Scientist: The target is large ribosomal subunit protein uL23: MMESTHVIRRPILTEKSTFGMNEQARYAFEVDRRATKDDVKAAVERIYGVKVIGVATQVRKGKLRRLRYGWVQERTSKKAVVRLKEGDVIELF

The starting minibinder is: SMMKVRRAFRDLREMARLAERIARGDERAVERFIRSFDDARRLYHELDRAGYDEITVMKIKLNLLAFEDVYDEALDLYRAMQ

This is the structural model for those sequences.
């Protein structure tokens, strides 16, 4: 079992998740590239005390982004979207 | 201690409100956001060093990381206004 402190790197805050466009109970996280769906489920359930009924993961390659001082390539990252049992919510703050 | 945890979450909630104001162009929110973030980060490190409840400390850390990009943008904005 991968340690929860190594699975989840940070929550991803998006307007879509705050406006309920996905019917609620979907939350996005940046996770360790080695983390499996089971690792993500276990970590989210442990940290937030919720029941996860589905996990989708995607490895994302860095894209070039225009910044004030030039171009930078974003790092490779893994995104996980978790779906919670009806009635469960994650309160980030 | 419990007092530090309460203060850290108060800072996190304040940061969330200030981030929204920054998005609307309220420049007065920039410096206050930075200060609230710095305070919450300091409290996180104090609680972590003290061996406080692992889950609580992790929640604070994850919330700080959620706003890290906003913090970096806020620092750039603040410095540009100097």
């Amino acid at each position: 079992m991968m340690e929860s402190t190594h699975v989840i790197r940070r929550p991803i805050l998006t307007e879509k998740s705050t406006f309920g466009m996905n019917e609620q109970a979907r939350y996005a996280f940046e996770v360790d590239r080695r983390a499996t769906k089971d690792d993500v489920k276990a970590a989210v359930e442990r940290i937030y005390g919720v029941k996860v009924i589905g996990v989708a993961t995607q490895v994302r390659k860095g894209k070039l982004r225009r910044l004030r001082y030039g171009w930078v390539q974003e790092r490779t990252s893994k995104k996980a979207v978790v779906r919670l049992k009806e009635g469960d919510v994650i309160e980030l703050f | 201690s419990m007092m530090k945890v309460r203060r850290a979450f108060r800072d996190l909630r304040e940061m969330a409100r200030l981030a929204e104001r920054i998005a609307r162009g309220d420049e007065r929110a920039v410096e206050r956001f930075i200060r609230s973030f710095d305070d919450a980060r300091r409290l996180y490190h104090e609680l972590d060093r003290a061996g406080y409840d692992e889950i609580t400390v992790m929640k604070i850390k994850l919330n700080l990381l959620a706003f890290e990009d906003v913090y970096d943008e806020a620092l750039d904005l603040y410095r540009a206004m100097q």

All structures and binding effects here are computed, and confirming them would take experiments.

What does K59Y do in the binder's third helix?

Colleague: The mutant is predicted to bind worse, so lysine stays. K59 lies against target I47 and Y48. Tyrosine keeps Y48 and reaches target F93 and the E91 backbone, but leaves I47. Binder N63 also loses its hydrogen bond to the target's L92 backbone, and these losses may outweigh the additions.

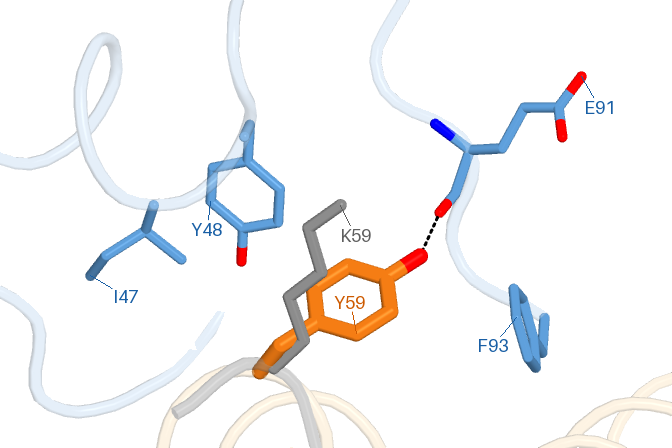
K59Y, with the old side chain gray, the new one orange, and target I47, Y48, E91 and F93 blue. Each close-up shows one of several predicted models, with close polar atoms joined by dashes; some don't hold up in repeat predictions, and the text doesn't count them.

Scientist: And M58L, next door?

Colleague: Predicted binding is greatly improved, and this becomes the working design. Both side chains touch target T5 and I47, so the contacts alone don't explain it. Branched, less flexible leucine may fit that patch more snugly.

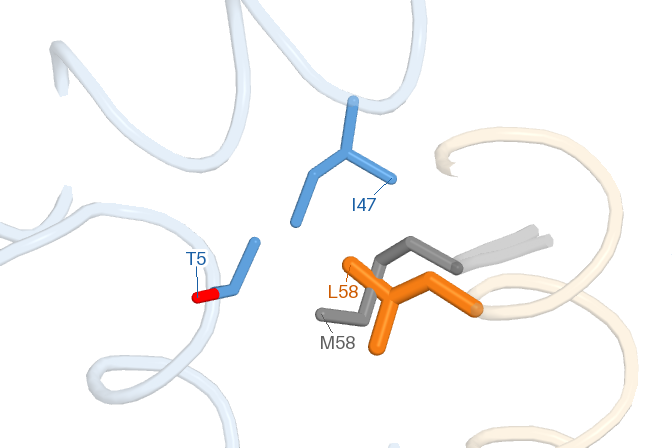
M58L beside target T5 and I47.

Scientist: What about R13F in the first helix?

Colleague: That is a predicted loss, so arginine remains. Either residue rests against target F93, and pairing two aromatic rings apparently offers no advantage here.

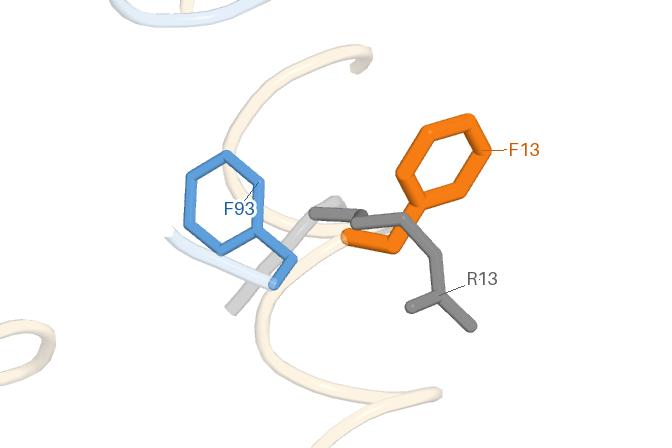
R13F with target F93.

Scientist: How does A66Y fare in the third helix?

Colleague: It is predicted to bind much worse and is dropped. Tyrosine touches target P11 and L13, as alanine does, but neighboring binder F67 loses contact with L13. The ring probably crowds a spot suited to a small side chain.

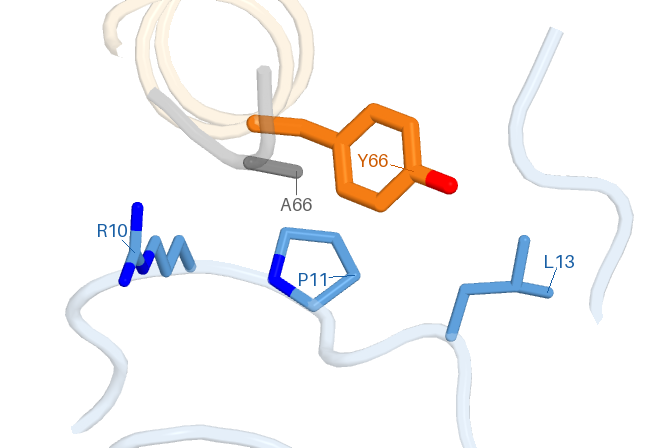
A66Y near target R10, P11 and L13.

Scientist: And I55F, earlier in that helix?

Colleague: Predicted binding is sharply reduced, so isoleucine stays. In the working design, I55 contacts target I47. Phenylalanine also reaches target R46, but binder E54 loses its salt bridge to that arginine. The extra bulk may disturb the local fit.

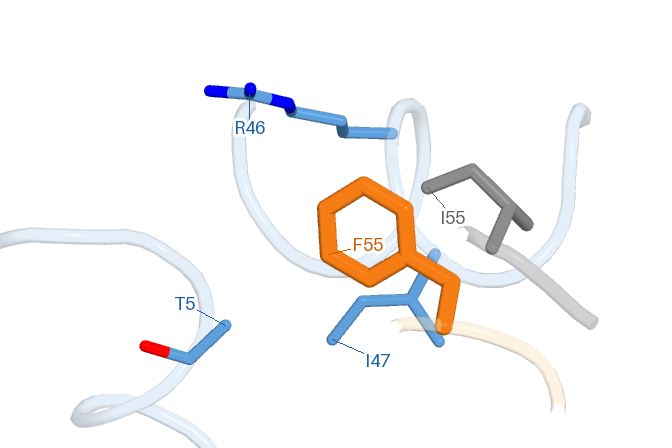
I55F with target T5, R46 and I47.

Scientist: What happens with E73M, farther along the third helix?

Colleague: Predicted binding is essentially unchanged, and the substitution is not kept. Neither side chain makes a lasting contact with the target. Binder E20 gains a contact with target F19, without evident benefit.

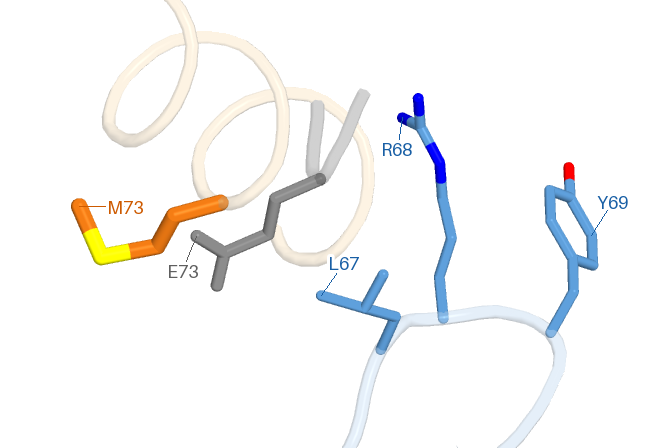
E73M with target L67, R68 and Y69.

Scientist: Back in the first helix, what does R13Y do?

Colleague: This mutant is predicted to bind worse and is set aside. Tyrosine keeps arginine's contact with target F93 and adds target F19, so the contacts don't account for the loss. Both aromatic replacements fall short, suggesting that arginine's charge or flexibility matters.

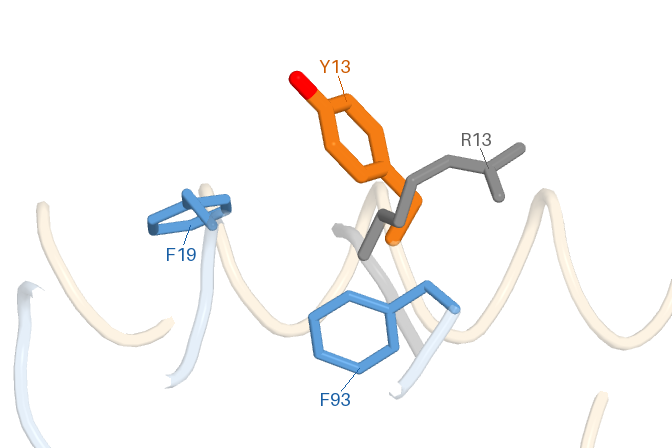
R13Y beside target F19 and F93.

Scientist: And F9K, a turn away?

Colleague: There is little predicted change, so phenylalanine remains. F9 touches target F93, whereas lysine finds no stable partner. That contact seems dispensable, perhaps because other binder residues also surround F93.

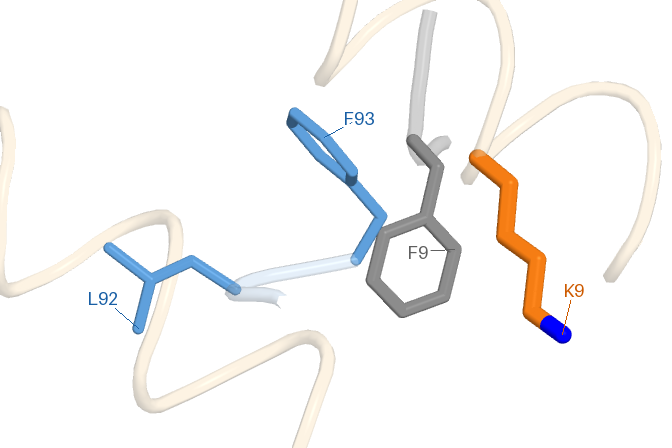
F9K near target L92 and F93.

Scientist: What about E27V in the second helix?

Colleague: It is predicted to bind about equally well and is not carried forward. Neither residue engages the target consistently. Elsewhere, binder E20 picks up target F19 while binder L12 lets go of target F93.

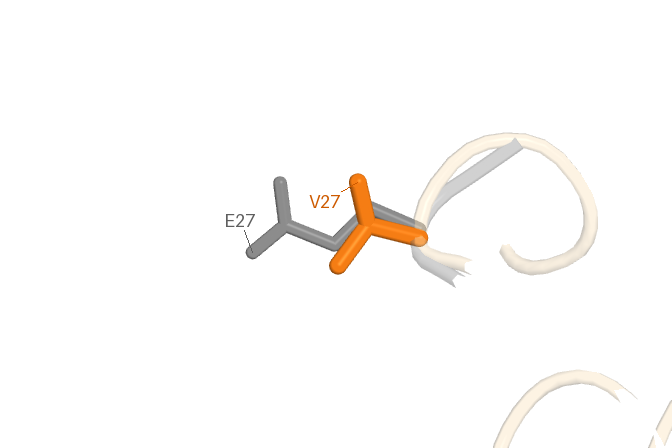
E27V, with the old binder laid onto the new pose and no target residue close enough to draw.

Scientist: How does K59I compare with the working design?

Colleague: Predicted binding is reduced, and lysine is retained. Where lysine spans target I47 and Y48, isoleucine only grazes I47, and binder N63 loses its hydrogen bond to target L92. The shorter, branched side chain may lack the reach.

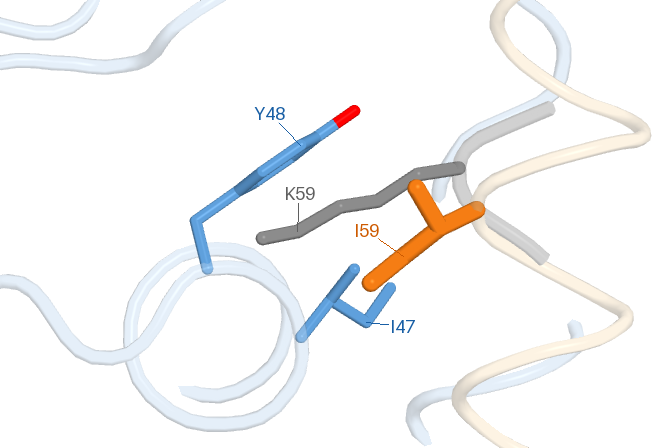
K59I beside target I47 and Y48.

Scientist: What does N63L do in the third helix?

Colleague: It gives a predicted gain and joins M58L in the working design. Asparagine hydrogen-bonds to the backbone of target L92 and touches F93; leucine makes nonpolar contact with both. Covering this hydrophobic end of the target appears to be worth more than the hydrogen bond. Binder E20 also gains target F19, while binder L62 loses target P11.

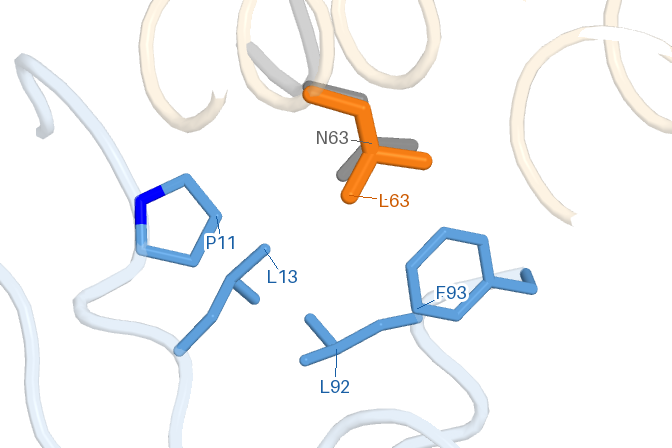
N63L among target P11, L13, L92 and F93.

Scientist: And E54Y in the same helix?

Colleague: Predicted binding is about the same, so glutamate stays. Its salt bridge to target R46 gives way to a hydrogen bond and close contact with target T5. Binder I55 also loses R46, and binder L65 loses its backbone hydrogen bond to target R10. The new interactions may roughly offset the old.

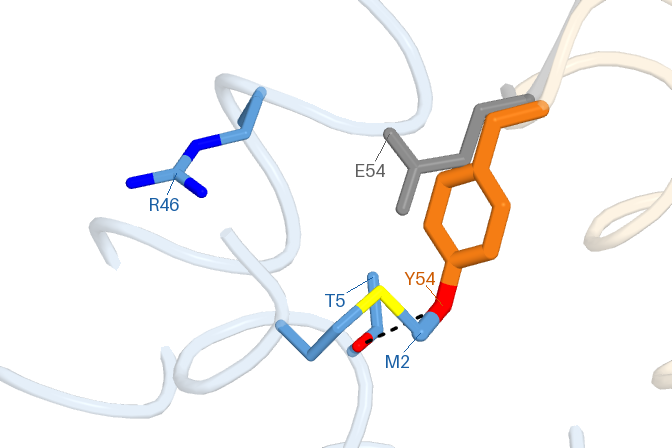
E54Y with target M2, T5 and R46.

Scientist: What happens with K59M?

Colleague: There is a large predicted loss, and the working design stands. Methionine keeps target Y48 but not I47, and the bond from binder L65 to target R10 disappears. A long, flexible side chain without lysine's charge is apparently not enough.

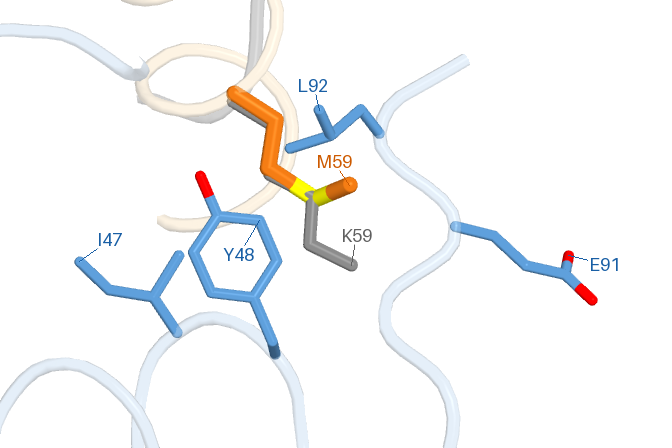
K59M near target I47, Y48, E91 and L92.

Scientist: How about L63R?

Colleague: The mutant is predicted to bind far worse, so leucine remains. Arginine still touches target F93 but gives up L92, and binder F9, L12 and R13 all lose contact with F93. A charge in this largely nonpolar cluster probably disrupts it.

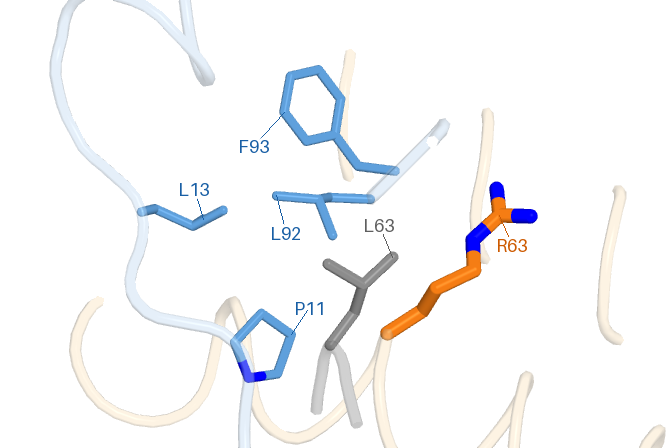
L63R among target P11, L13, L92 and F93.

Scientist: And L65N, also in the third helix?

Colleague: Predicted binding is improved, and the working design takes on this substitution. Leucine hydrogen-bonds to target R10 through its own backbone, whereas asparagine bonds to the backbone of target R9. A small amide may suit the polar backbone of this strand better than a hydrocarbon side chain does.

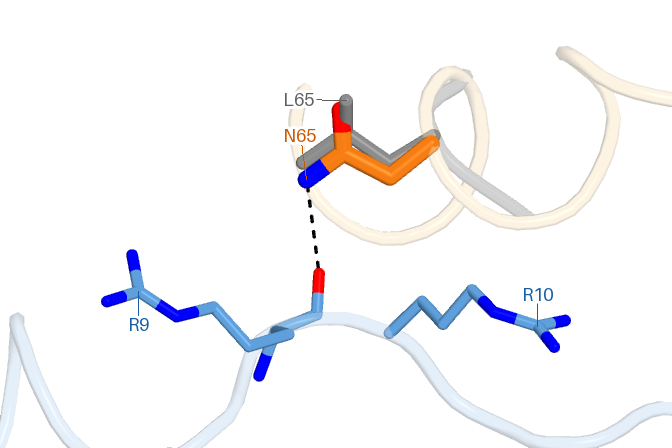
L65N beside target R9 and R10.

Scientist: What does K59F do?

Colleague: Predicted binding is greatly reduced, so lysine stays. Phenylalanine preserves contact with both target I47 and Y48, although binder I55 loses target R46. Those contacts don't fully explain the drop. Every replacement tried at binder position 59 removes the positive charge, which may be their shared weakness.

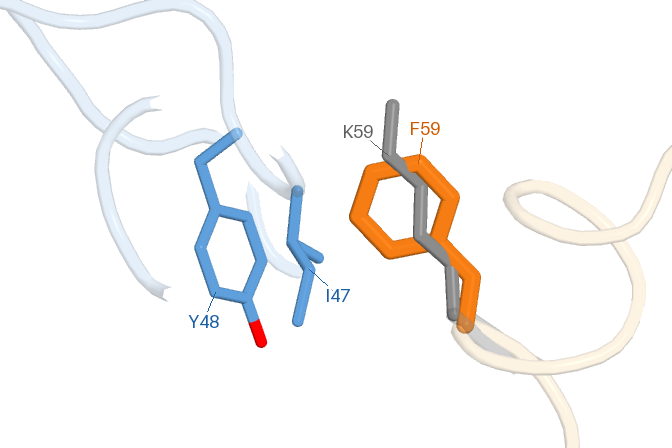
K59F with target I47 and Y48.

Scientist: And L62D, a turn along?

Colleague: It is predicted to bind worse and is not adopted. Leucine lies across target I8, R9 and R10, while aspartate only brushes those residues and P11. Binder K59 gains a hydrogen bond to the target's I47 backbone, but binder I55 loses target R46. Despite the nearby arginines, nonpolar bulk seems more useful here than negative charge.

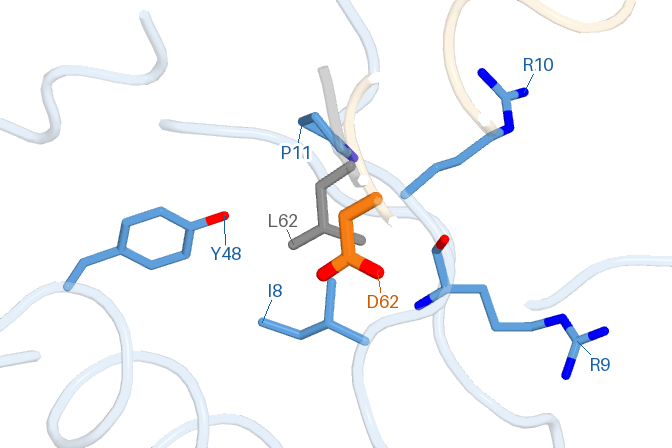
L62D near target I8, R9, R10, P11 and Y48.

Scientist: Which design comes out best overall?

Colleague: The one carrying M58L, N63L and L65N, which is predicted to bind far better than the start and has a confidently modelled interface. Its sequence is: SMMKVRRAFRDLREMARLAERIARGDERAVERFIRSFDDARRLYHELDRAGYDEITVLKIKLLLNAFEDVYDEALDLYRAMQ

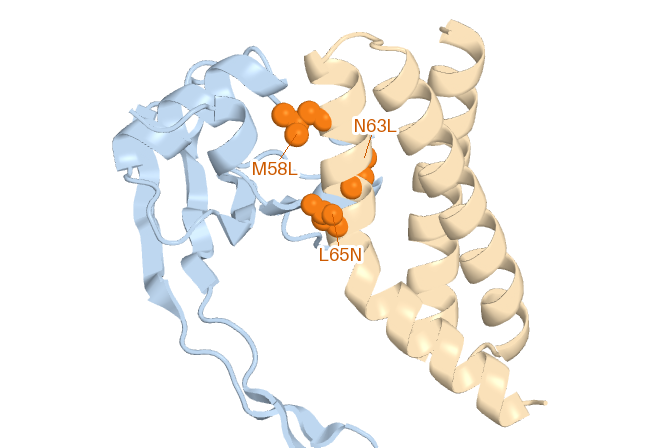
The final complex, with the target pale blue, the binder pale orange, and binder L58, L63 and N65 as orange spheres.

Scientist: So what does this target want from a binder?

Colleague: The predictions favor a largely nonpolar face on the binder's third helix. That means isoleucine at 55 against target R46 and I47, leucine at 58 against target T5 and I47, leucine at 62 across target I8 to R10, and leucine at 63 against target L92 and F93. Binder F67 and the first helix help enclose F93.

They also favor a small alanine at 66 beside target P11 and L13, a hydrogen-bonding asparagine at 65, and the long, positively charged side chains of binder K59 and R13. Binder positions 9, 27, 54 and 73 each tolerate the one substitution tried.

The predictions argue against aromatic rings at binder positions 13, 55, 59 and 66, against trading K59 for a nonpolar chain, and against putting aspartate at 62 or arginine at 63.